Side-chain replacements in a minibinder against GSK3-beta interaction protein

A tyrosine stood out in the site studied on GSK3-beta interaction protein, offering both an aromatic ring and a hydrogen-bonding group beside a helix rich in leucine. A 71-residue minibinder against this site was varied in successive rounds, each variant being made from the current lead and compared with it. All structures and statements about binding here came from prediction, and none was measured.

Target sequence: MEVDCKPEDLSKCSYDERCVELGEVKDMRLEAEAVVNDVLFAVSDMHVSHNLSSGLDVAYINVETREGNRYCLELTEAGLKVVGHTFDKVNDGLSSQYHETVYSLLDSLSPGYREAFGNALLQRLERLKQNGQ

Starting binder sequence: SIVREMLRKLFEVMKKGGEGIIEEIVNIVEEFIKIINKEEKEELIEILKEIEKDQSPHVKIIIRAVIKFLQ

Computed backbone of the complex, before any changes:
């Protein structure tokens, strides 16, 4: 007489959830990843910096525009600003303005971003043409 | 009015950062084209053309794409 209903549930212990901290603590590293994912299609390279010190209140983003220009961006609750003209490097002497959105910042830096964004938006809108399908 | 509400939502999205601004714009357009009539559509196009004149290049691109879609 045996009871062998012991399920092998060891694979359920794979815990890498990032969603448990929703809404209580702003993590600029997570915000930076979202920013990158949103506009990556319109630039030559973009990624969150892992070489600069970041935390809950600040993150850094490296971007190369389609024109080939490189920037290091700072992301805080104040927005985004250019802090350097090379990857992973902050120029403390640089004076620049915060932009409320990555769209505003890239618009100011990159005609190629504007063109790529406009083309993508128009393409998505044309897919909605259900009266003209 | 419906036209004013659509314009308000579009401009709020253009001020926000974060993921999926194109998807947000597309969703707003899809929502409102289901409920606006021909006269409201024509009114919206005329307002967008006028507003476009004073906008940044990025916002102009968005407005022009929406106008082109509506026409």
């Amino acid at each position: 007489m045996e009871v062998d209903c012991k399920p092998e549930d060891l694979s359920k212990c794979s815990y890498d959830e990032r969603c448990v901290e929703l809404g209580e603590v702003k993590d600029m590293r997570l915000e930076a990843e979202a920013v990158v994912n949103d506009v990556l299609f319109a630039v030559s390279d973009m990624h969150v910096s892992h070489n600069l010190s970041s935390g809950l209140d600040v993150a850094y983003i490296n971007v190369e525009t389609r024109e080939g220009n490189r920037y290091c961006l700072e992301l805080t609750e104040a927005g985004l600003k250019v802090v350097g003209h090379t990857f992973d490097k902050v120029n403390d002497g640089l004076s620049s303005q915060y932009h409320e959105t990555v769209y505003s910042l890239l618009d100011s830096l990159s005609p190629g971003y504007r063109e790529a964004f406009g083309n993508a938006l128009l393409q998505r809108l044309e897919r909605l043409k259900q009266n003209g399908q | 009015s419906i036209v004013r509400e659509m314009l308000r939502k579009l401009f709020e999205v253009m001020k926000k950062g974060g993921e999926g601004i194109i998807e947000e714009i597309v969703n707003i357009v899809e929502e409102f084209i289901k409920i606006i009539n021909k006269e409201e559509k024509e009114e919206l196009i005329e307002i967008l053309k006028e507003i476009e004149k004073d906008q940044s290049p990025h916002v102009k691109i968005i407005i022009r794409a929406v106008i082109k879609f509506l026409q």

In the starting model, binder helix 2 (including Ile21, Ile22, Val26 and Glu30) and helix 4 (including His58, Ile62, Ala65 and Phe69) lay against the target surface running from that tyrosine, Tyr103, past Phe117 and Leu121 to Leu128. The loop before binder helix 2 made backbone hydrogen bonds to target Asp38 and Tyr103. All replacements below were in the binder.

The first round tested Glu30Gln, and predicted affinity decreased. Glu30, on helix 2, had rested against target Leu128, whereas glutamine held no stable contact and the binder adopted another pose. The two side chains are similar in size, so the charge may have mattered, although the contacts did not show how.

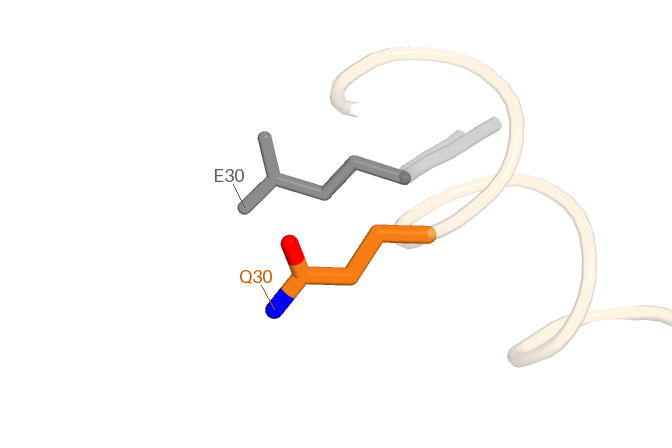
Glu30Gln with the earlier binder laid onto the new pose; in all close-ups the old side chain is gray, the new one orange and any target residues blue. Dashes in these pictures mark polar contacts in a single prediction; the text goes by what most predictions agree on, which may be fewer bonds.

Ala65Ile left predicted affinity essentially unchanged. On helix 4, alanine had touched target Leu121 and Leu122, and isoleucine reached Gly118 as well. There was evidently room for a larger aliphatic group, but the added contact did not earn it a place in the design.

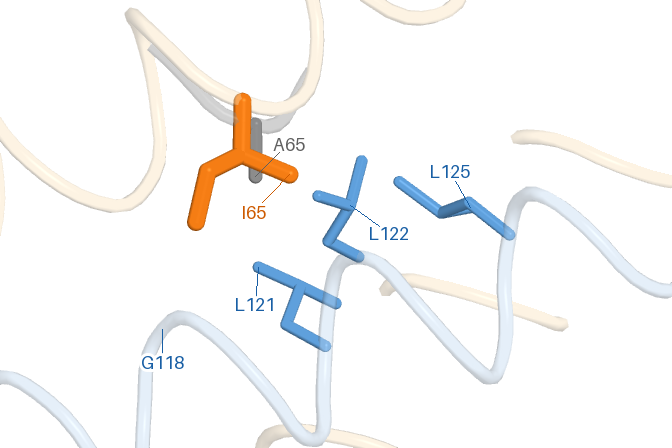
Ala65Ile with target Gly118, Leu121, Leu122 and Leu125.

Ile21Thr was also predicted to be neutral and was not kept. Near the start of helix 2, the smaller, more polar threonine gave up isoleucine's packing against target Tyr103 and Phe117. Binder Gly18 and Gly20 lost their hydrogen bonds, and His58 its contact with Tyr103. Binder Glu19, however, gained backbone hydrogen bonds to target Asp38 and packed against Phe41, so a rearranged loop may have compensated.

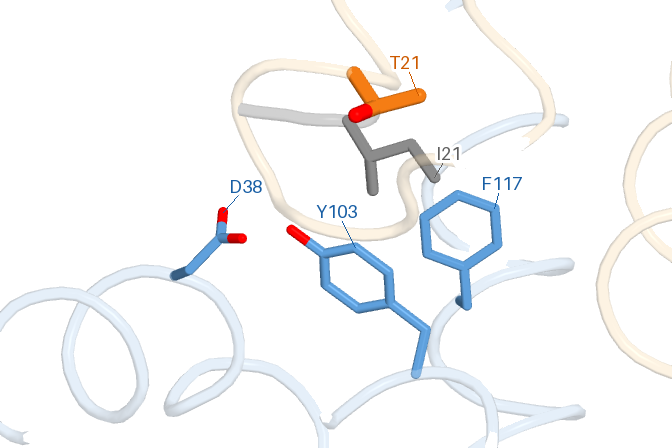
Ile21Thr with target Asp38, Tyr103 and Phe117.

Ala65Trp was expected to reduce affinity. Tryptophan retained neither of alanine's contacts with target Leu121 and Leu122, and the binder settled in a different position. The rigid indole was probably too bulky for a space that had accepted isoleucine.

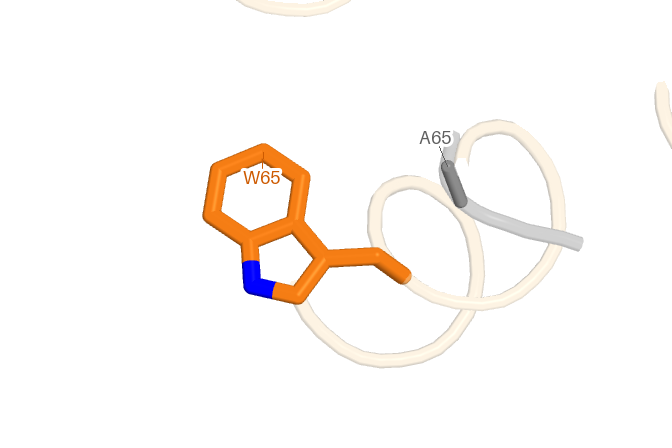
Ala65Trp, with the earlier binder laid onto the new pose.

Glu19Asn + Ala65Leu was predicted to boost binding, and this variant became the current lead. Leucine added target Gly118 to the contacts with Leu121 and Leu122, although binder Val26 lost touch with Leu128 and binder Lys68 with Leu122. In the loop, Glu19 had grazed target Ala34 and Asp38, and asparagine grazed only Asp38. Removing a negative charge near that aspartate may have helped, but this round alone could not apportion the gain.

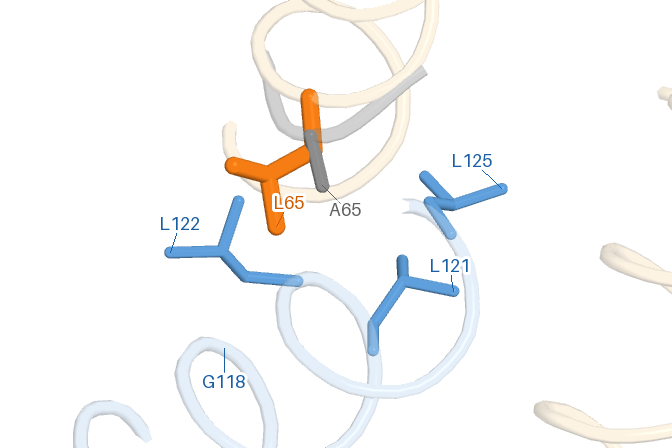
Ala65Leu with target Gly118, Leu121, Leu122 and Leu125.

With the reversal Leu65Ala, predicted affinity decreased. Alanine reached only target Leu121, and renewed packing by binder Val26 and Lys68 did not make up the difference. Because Asn19 was still present, this round isolated a contribution from Leu65, which was retained. Leucine probably filled the space over target Gly118, which has no side chain. Isoleucine had touched the same residues without benefit, perhaps because its branching next to the backbone fitted less well or suited the helix less.

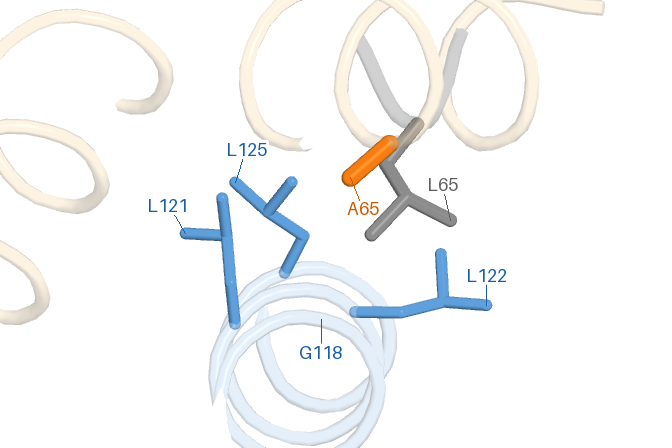
Leu65Ala with target Gly118, Leu121, Leu122 and Leu125.

Ile62Met + Phe69Trp was predicted to diminish binding severely. On helix 4, Ile62 had packed against target Phe117 and Leu121, while Phe69 had covered Leu125, Leu128 and Lys129 and made a backbone hydrogen bond to the lysine. Neither new residue held a lasting contact. Both were still hydrophobic, which suggested a problem of shape, though it could not be assigned to either one.

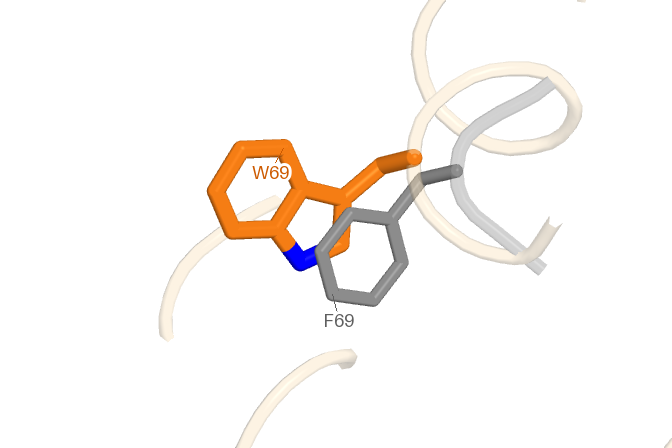
Phe69Trp, with the earlier binder laid onto the new pose.

Phe69Met alone brought a large decrease in predicted affinity. The binder could no longer be placed on the target with confidence, so no new contacts could be described. A flexible methionine apparently could not substitute for the broad, flat ring spanning target Leu125, Leu128 and Lys129.

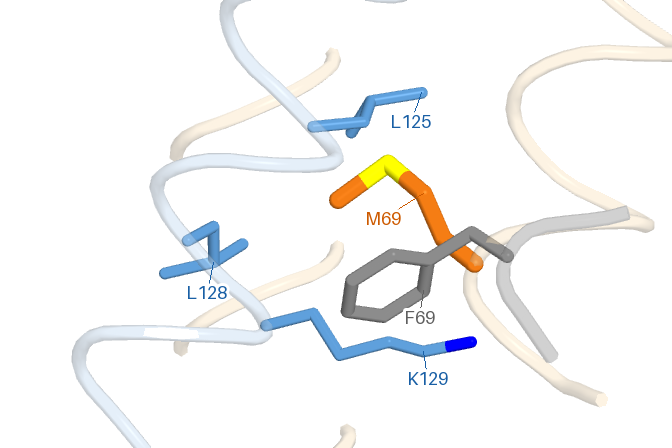
Phe69Met, with the variant laid onto the earlier pose beside target Leu125, Leu128 and Lys129.

The next round combined Glu30Leu + Leu65Arg and was expected to reduce affinity. The pose changed, with position 30 leaving target Leu128 and position 65 leaving Gly118, Leu121 and Leu122. Burying arginine's charge among leucines would be costly, but replacing Glu30 had already been unfavorable once, so either change could have been responsible.

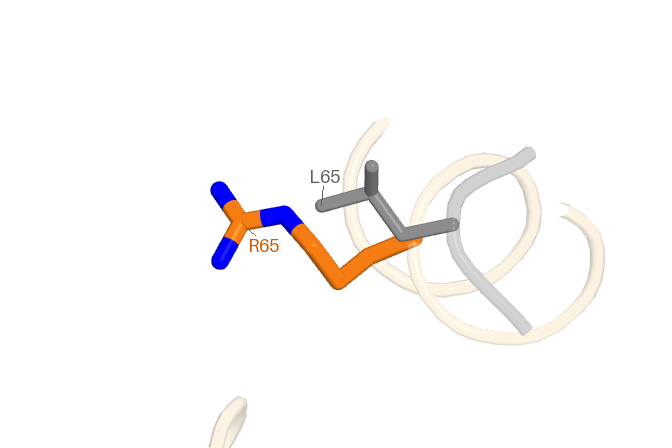
Leu65Arg, with the earlier binder laid onto the new pose.

Predicted affinity decreased with Ile21Lys. Isoleucine had lain against target Tyr103 and Phe117, whereas lysine only brushed Tyr103. Since threonine had been tolerated, lost packing was probably not the whole explanation, and a long, charged side chain may have been particularly ill suited to this aromatic patch.

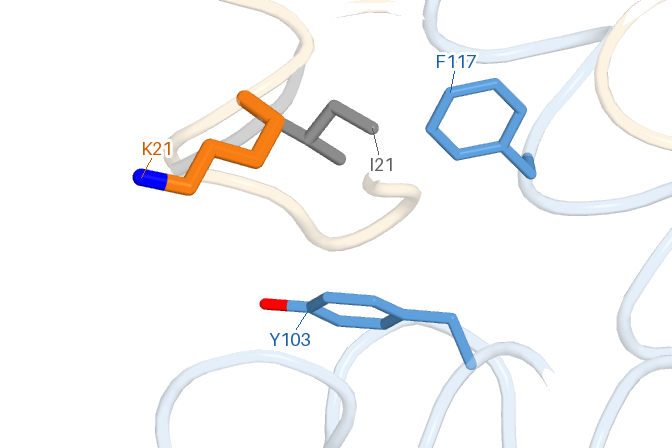
Ile21Lys with target Tyr103 and Phe117.

Glu23Gln + Pro57Ala was predicted to diminish binding. Glu23, on helix 2, had formed a salt bridge with target Arg124 in the starting model but made only marginal contact in the current lead; glutamine formed a hydrogen bond to it. On helix 4, alanine lost proline's light contact with target Asp107 and Arg114. Loss of charge attraction or of proline's rigidity could have outweighed the new bond, but the contacts did not settle the cause.

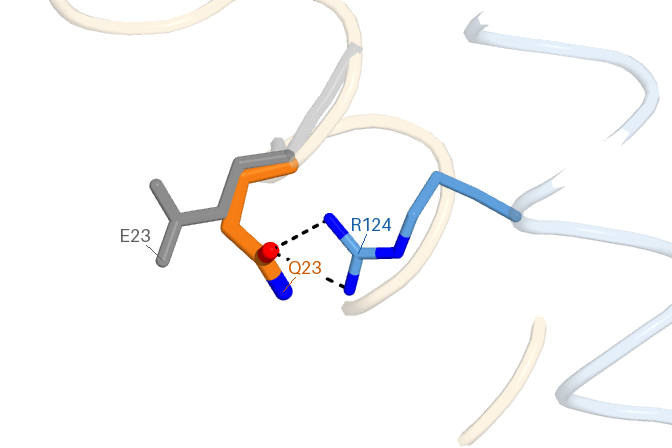
Glu23Gln near target Arg124, with the earlier binder laid onto the new pose.

With Asn19His + Ile21Leu, predicted affinity increased, and both replacements were carried forward. Leucine preserved the packing against target Tyr103 and Phe117 and added a backbone hydrogen bond to Tyr103. Histidine lightly touched Tyr103 in addition to Asp38, which asparagine had already grazed. The pair may have seated the loop and the start of helix 2 more snugly around the tyrosine, but neither was tested alone.

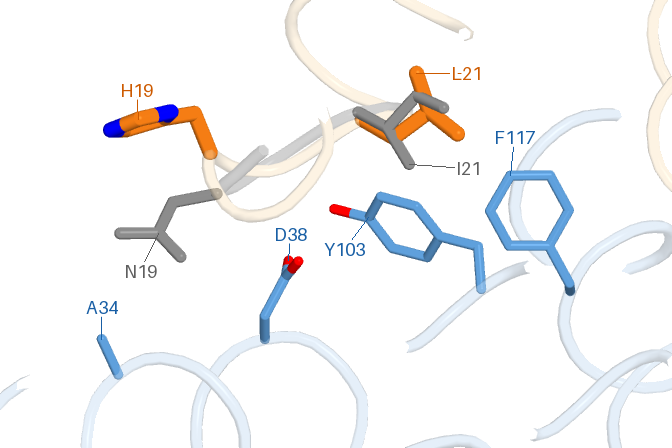
Asn19His + Ile21Leu with target Ala34, Asp38, Tyr103 and Phe117.

Ile61His was expected to enhance affinity and became part of the current lead. Both residues at this helix 4 position packed against target Arg114. Elsewhere, binder Val26 and Ile33 gained contact with target Leu128, and binder His58 exchanged its hydrogen bond and packing with Tyr113 for contact with Ser104. A polar ring, able to stack with a guanidinium group, may have suited the arginine better than isoleucine did, though the gain could also have come from the wider adjustment.

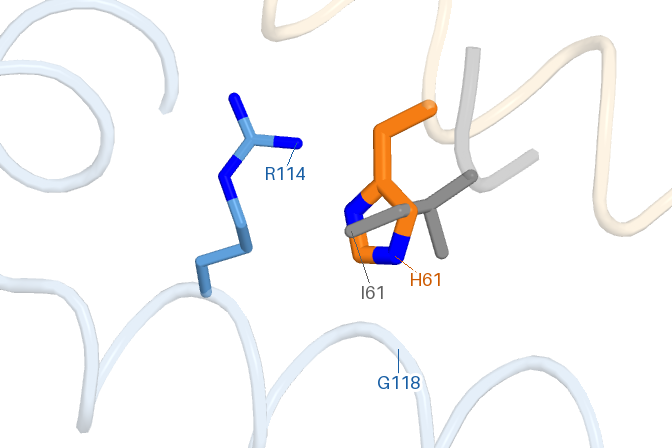
Ile61His with target Arg114 and Gly118.

Ile36Ser + Glu43Arg made no appreciable difference to predicted affinity and was set aside. Neither position, one in a loop and the other on helix 3, engaged the target before or after replacement, which probably explained the tolerance. Binder His19 lost its packing against target Ala34 at no evident cost.

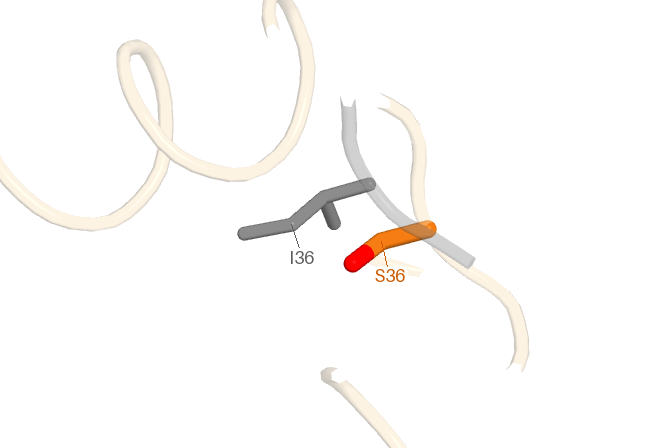
Close-up of Ile36Ser in a binder loop.

Predicted affinity likewise held steady with Met14Ile + Ile36Ser, and the current lead was retained. On helix 1, isoleucine just reached target Thr101, where methionine had made no consistent contact, and position 36 again stayed clear of the target. Binder His58 gained a backbone hydrogen bond to target Asp107 while binder Ile62 lost contact with Leu121, changes that may have offset one another.

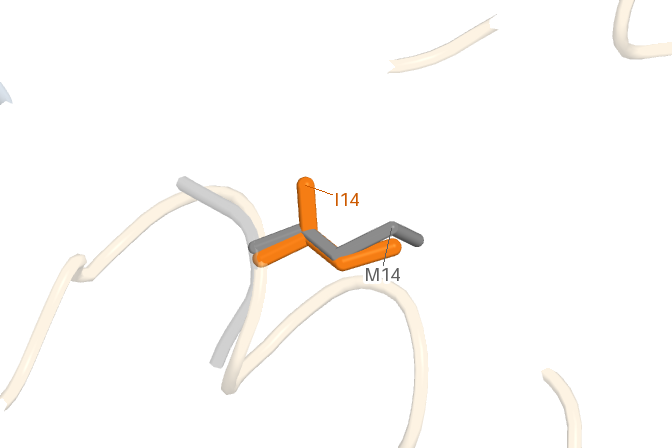
Close-up of Met14Ile on binder helix 1.

Lys15Arg + Val26Leu was expected to reduce affinity sharply. Lys15, on helix 1, had only skimmed target Glu100 and Thr101, while Val26, on helix 2, had nestled against Arg124, Leu125 and Leu128. The binder moved to another pose in which neither new residue held a contact. Crowding by the larger leucine was the more plausible cause, given the close packing of valine, but it was not isolated.

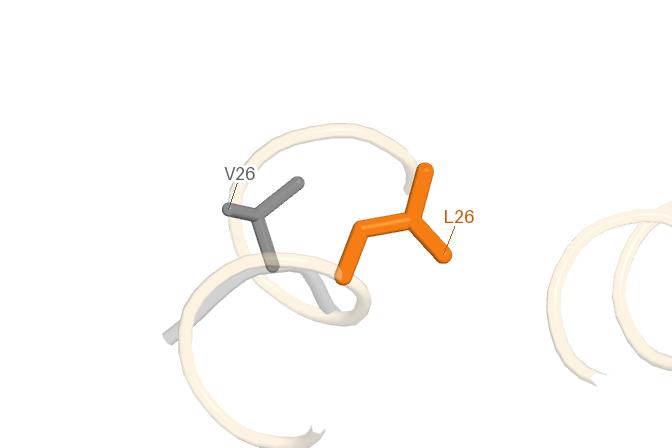
Val26Leu, with the earlier binder laid onto the new pose.

For Leu21Arg + Phe69Ile, predicted affinity decreased steeply. No reliable pose emerged to replace the one in which Leu21 had met target Tyr103 and Phe117, and Phe69 had met Leu125, Glu126, Leu128 and Lys129. The pair put a positive charge at position 21 and removed the ring at position 69, each of which had been unfavorable before, so both may have contributed.

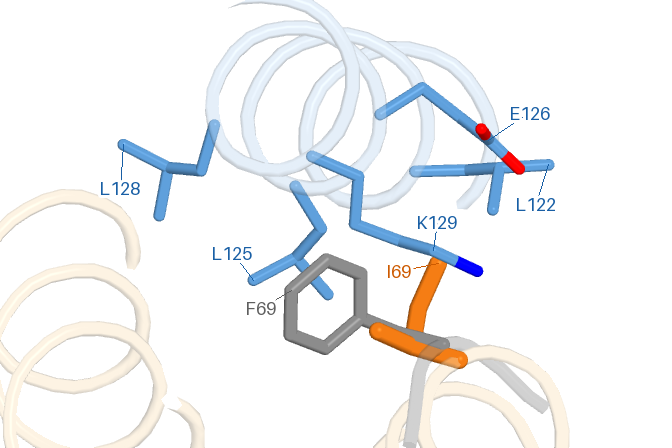
Phe69Ile with target Leu122, Leu125, Glu126, Leu128 and Lys129.

Ile22Gln + Leu65Ile was predicted to diminish binding greatly. Ile22, on helix 2, had packed against target Phe117, Ala120 and Leu121, and Leu65 against Gly118, Leu121 and Leu122. The pose changed and both sets of contacts disappeared. Isoleucine had previously been accommodated at position 65, so the polar amide in the hydrophobic center was the stronger suspect, although giving up leucine may have added to the loss.

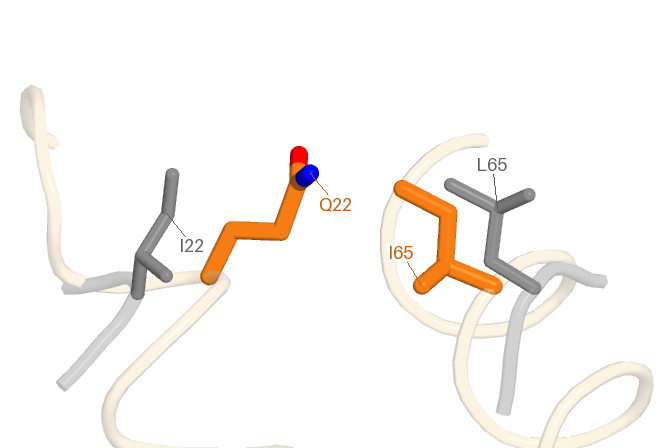
Ile22Gln + Leu65Ile, with the earlier binder laid onto the new pose.

The best design overall carried Glu19His + Ile21Leu + Ile61His + Ala65Leu relative to the start. Its predicted affinity was far higher than that of the starting binder, and its interface was modelled with confidence.

Final binder sequence: SIVREMLRKLFEVMKKGGHGLIEEIVNIVEEFIKIINKEEKEELIEILKEIEKDQSPHVKHIIRLVIKFLQ

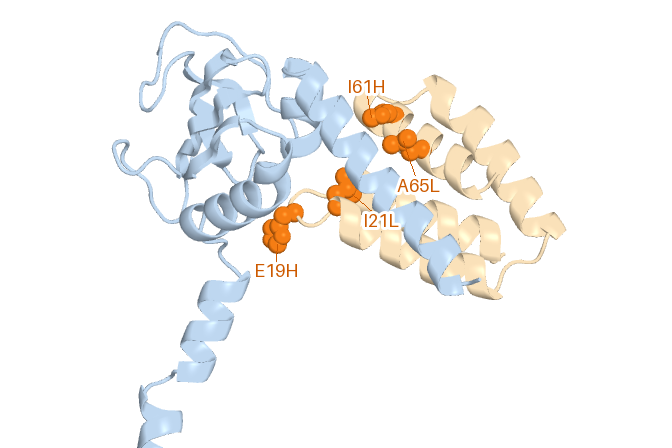
The whole final complex, with the target in pale blue, the binder in pale orange and side chains that differ from the start as orange spheres.

Taken together, the predictions favored a closely fitted hydrophobic face against target Phe117, Leu121, Leu122, Leu125 and Leu128. Binder Ile22, Ile25, Val26, Val29, Ile33 and Ile62 supplied aliphatic packing, though none was varied alone. The clearest preferences were for leucine at position 65, over target Gly118, and phenylalanine at position 69, across target Leu125, Leu128 and Lys129. Around target Tyr103 and Asp38, the favored combination was binder His19 and Leu21, with Gly20 providing backbone hydrogen bonds and His58 packing on the tyrosine. At the margins, histidine was preferred at position 61, beside target Arg114, and glutamate at position 30, beside target Leu128.

The predictions argued against tryptophan or alanine in place of Leu65, methionine in place of Phe69, lysine at position 21 and glutamine at position 30. Evidence from paired replacements also cautioned against polar or charged groups at positions 22 and 65, a larger residue at 26, other hydrophobic shapes at 62 and 69, and replacing Glu23 and Pro57 together. The changes tried at positions 14, 36 and 43 offered no predicted benefit.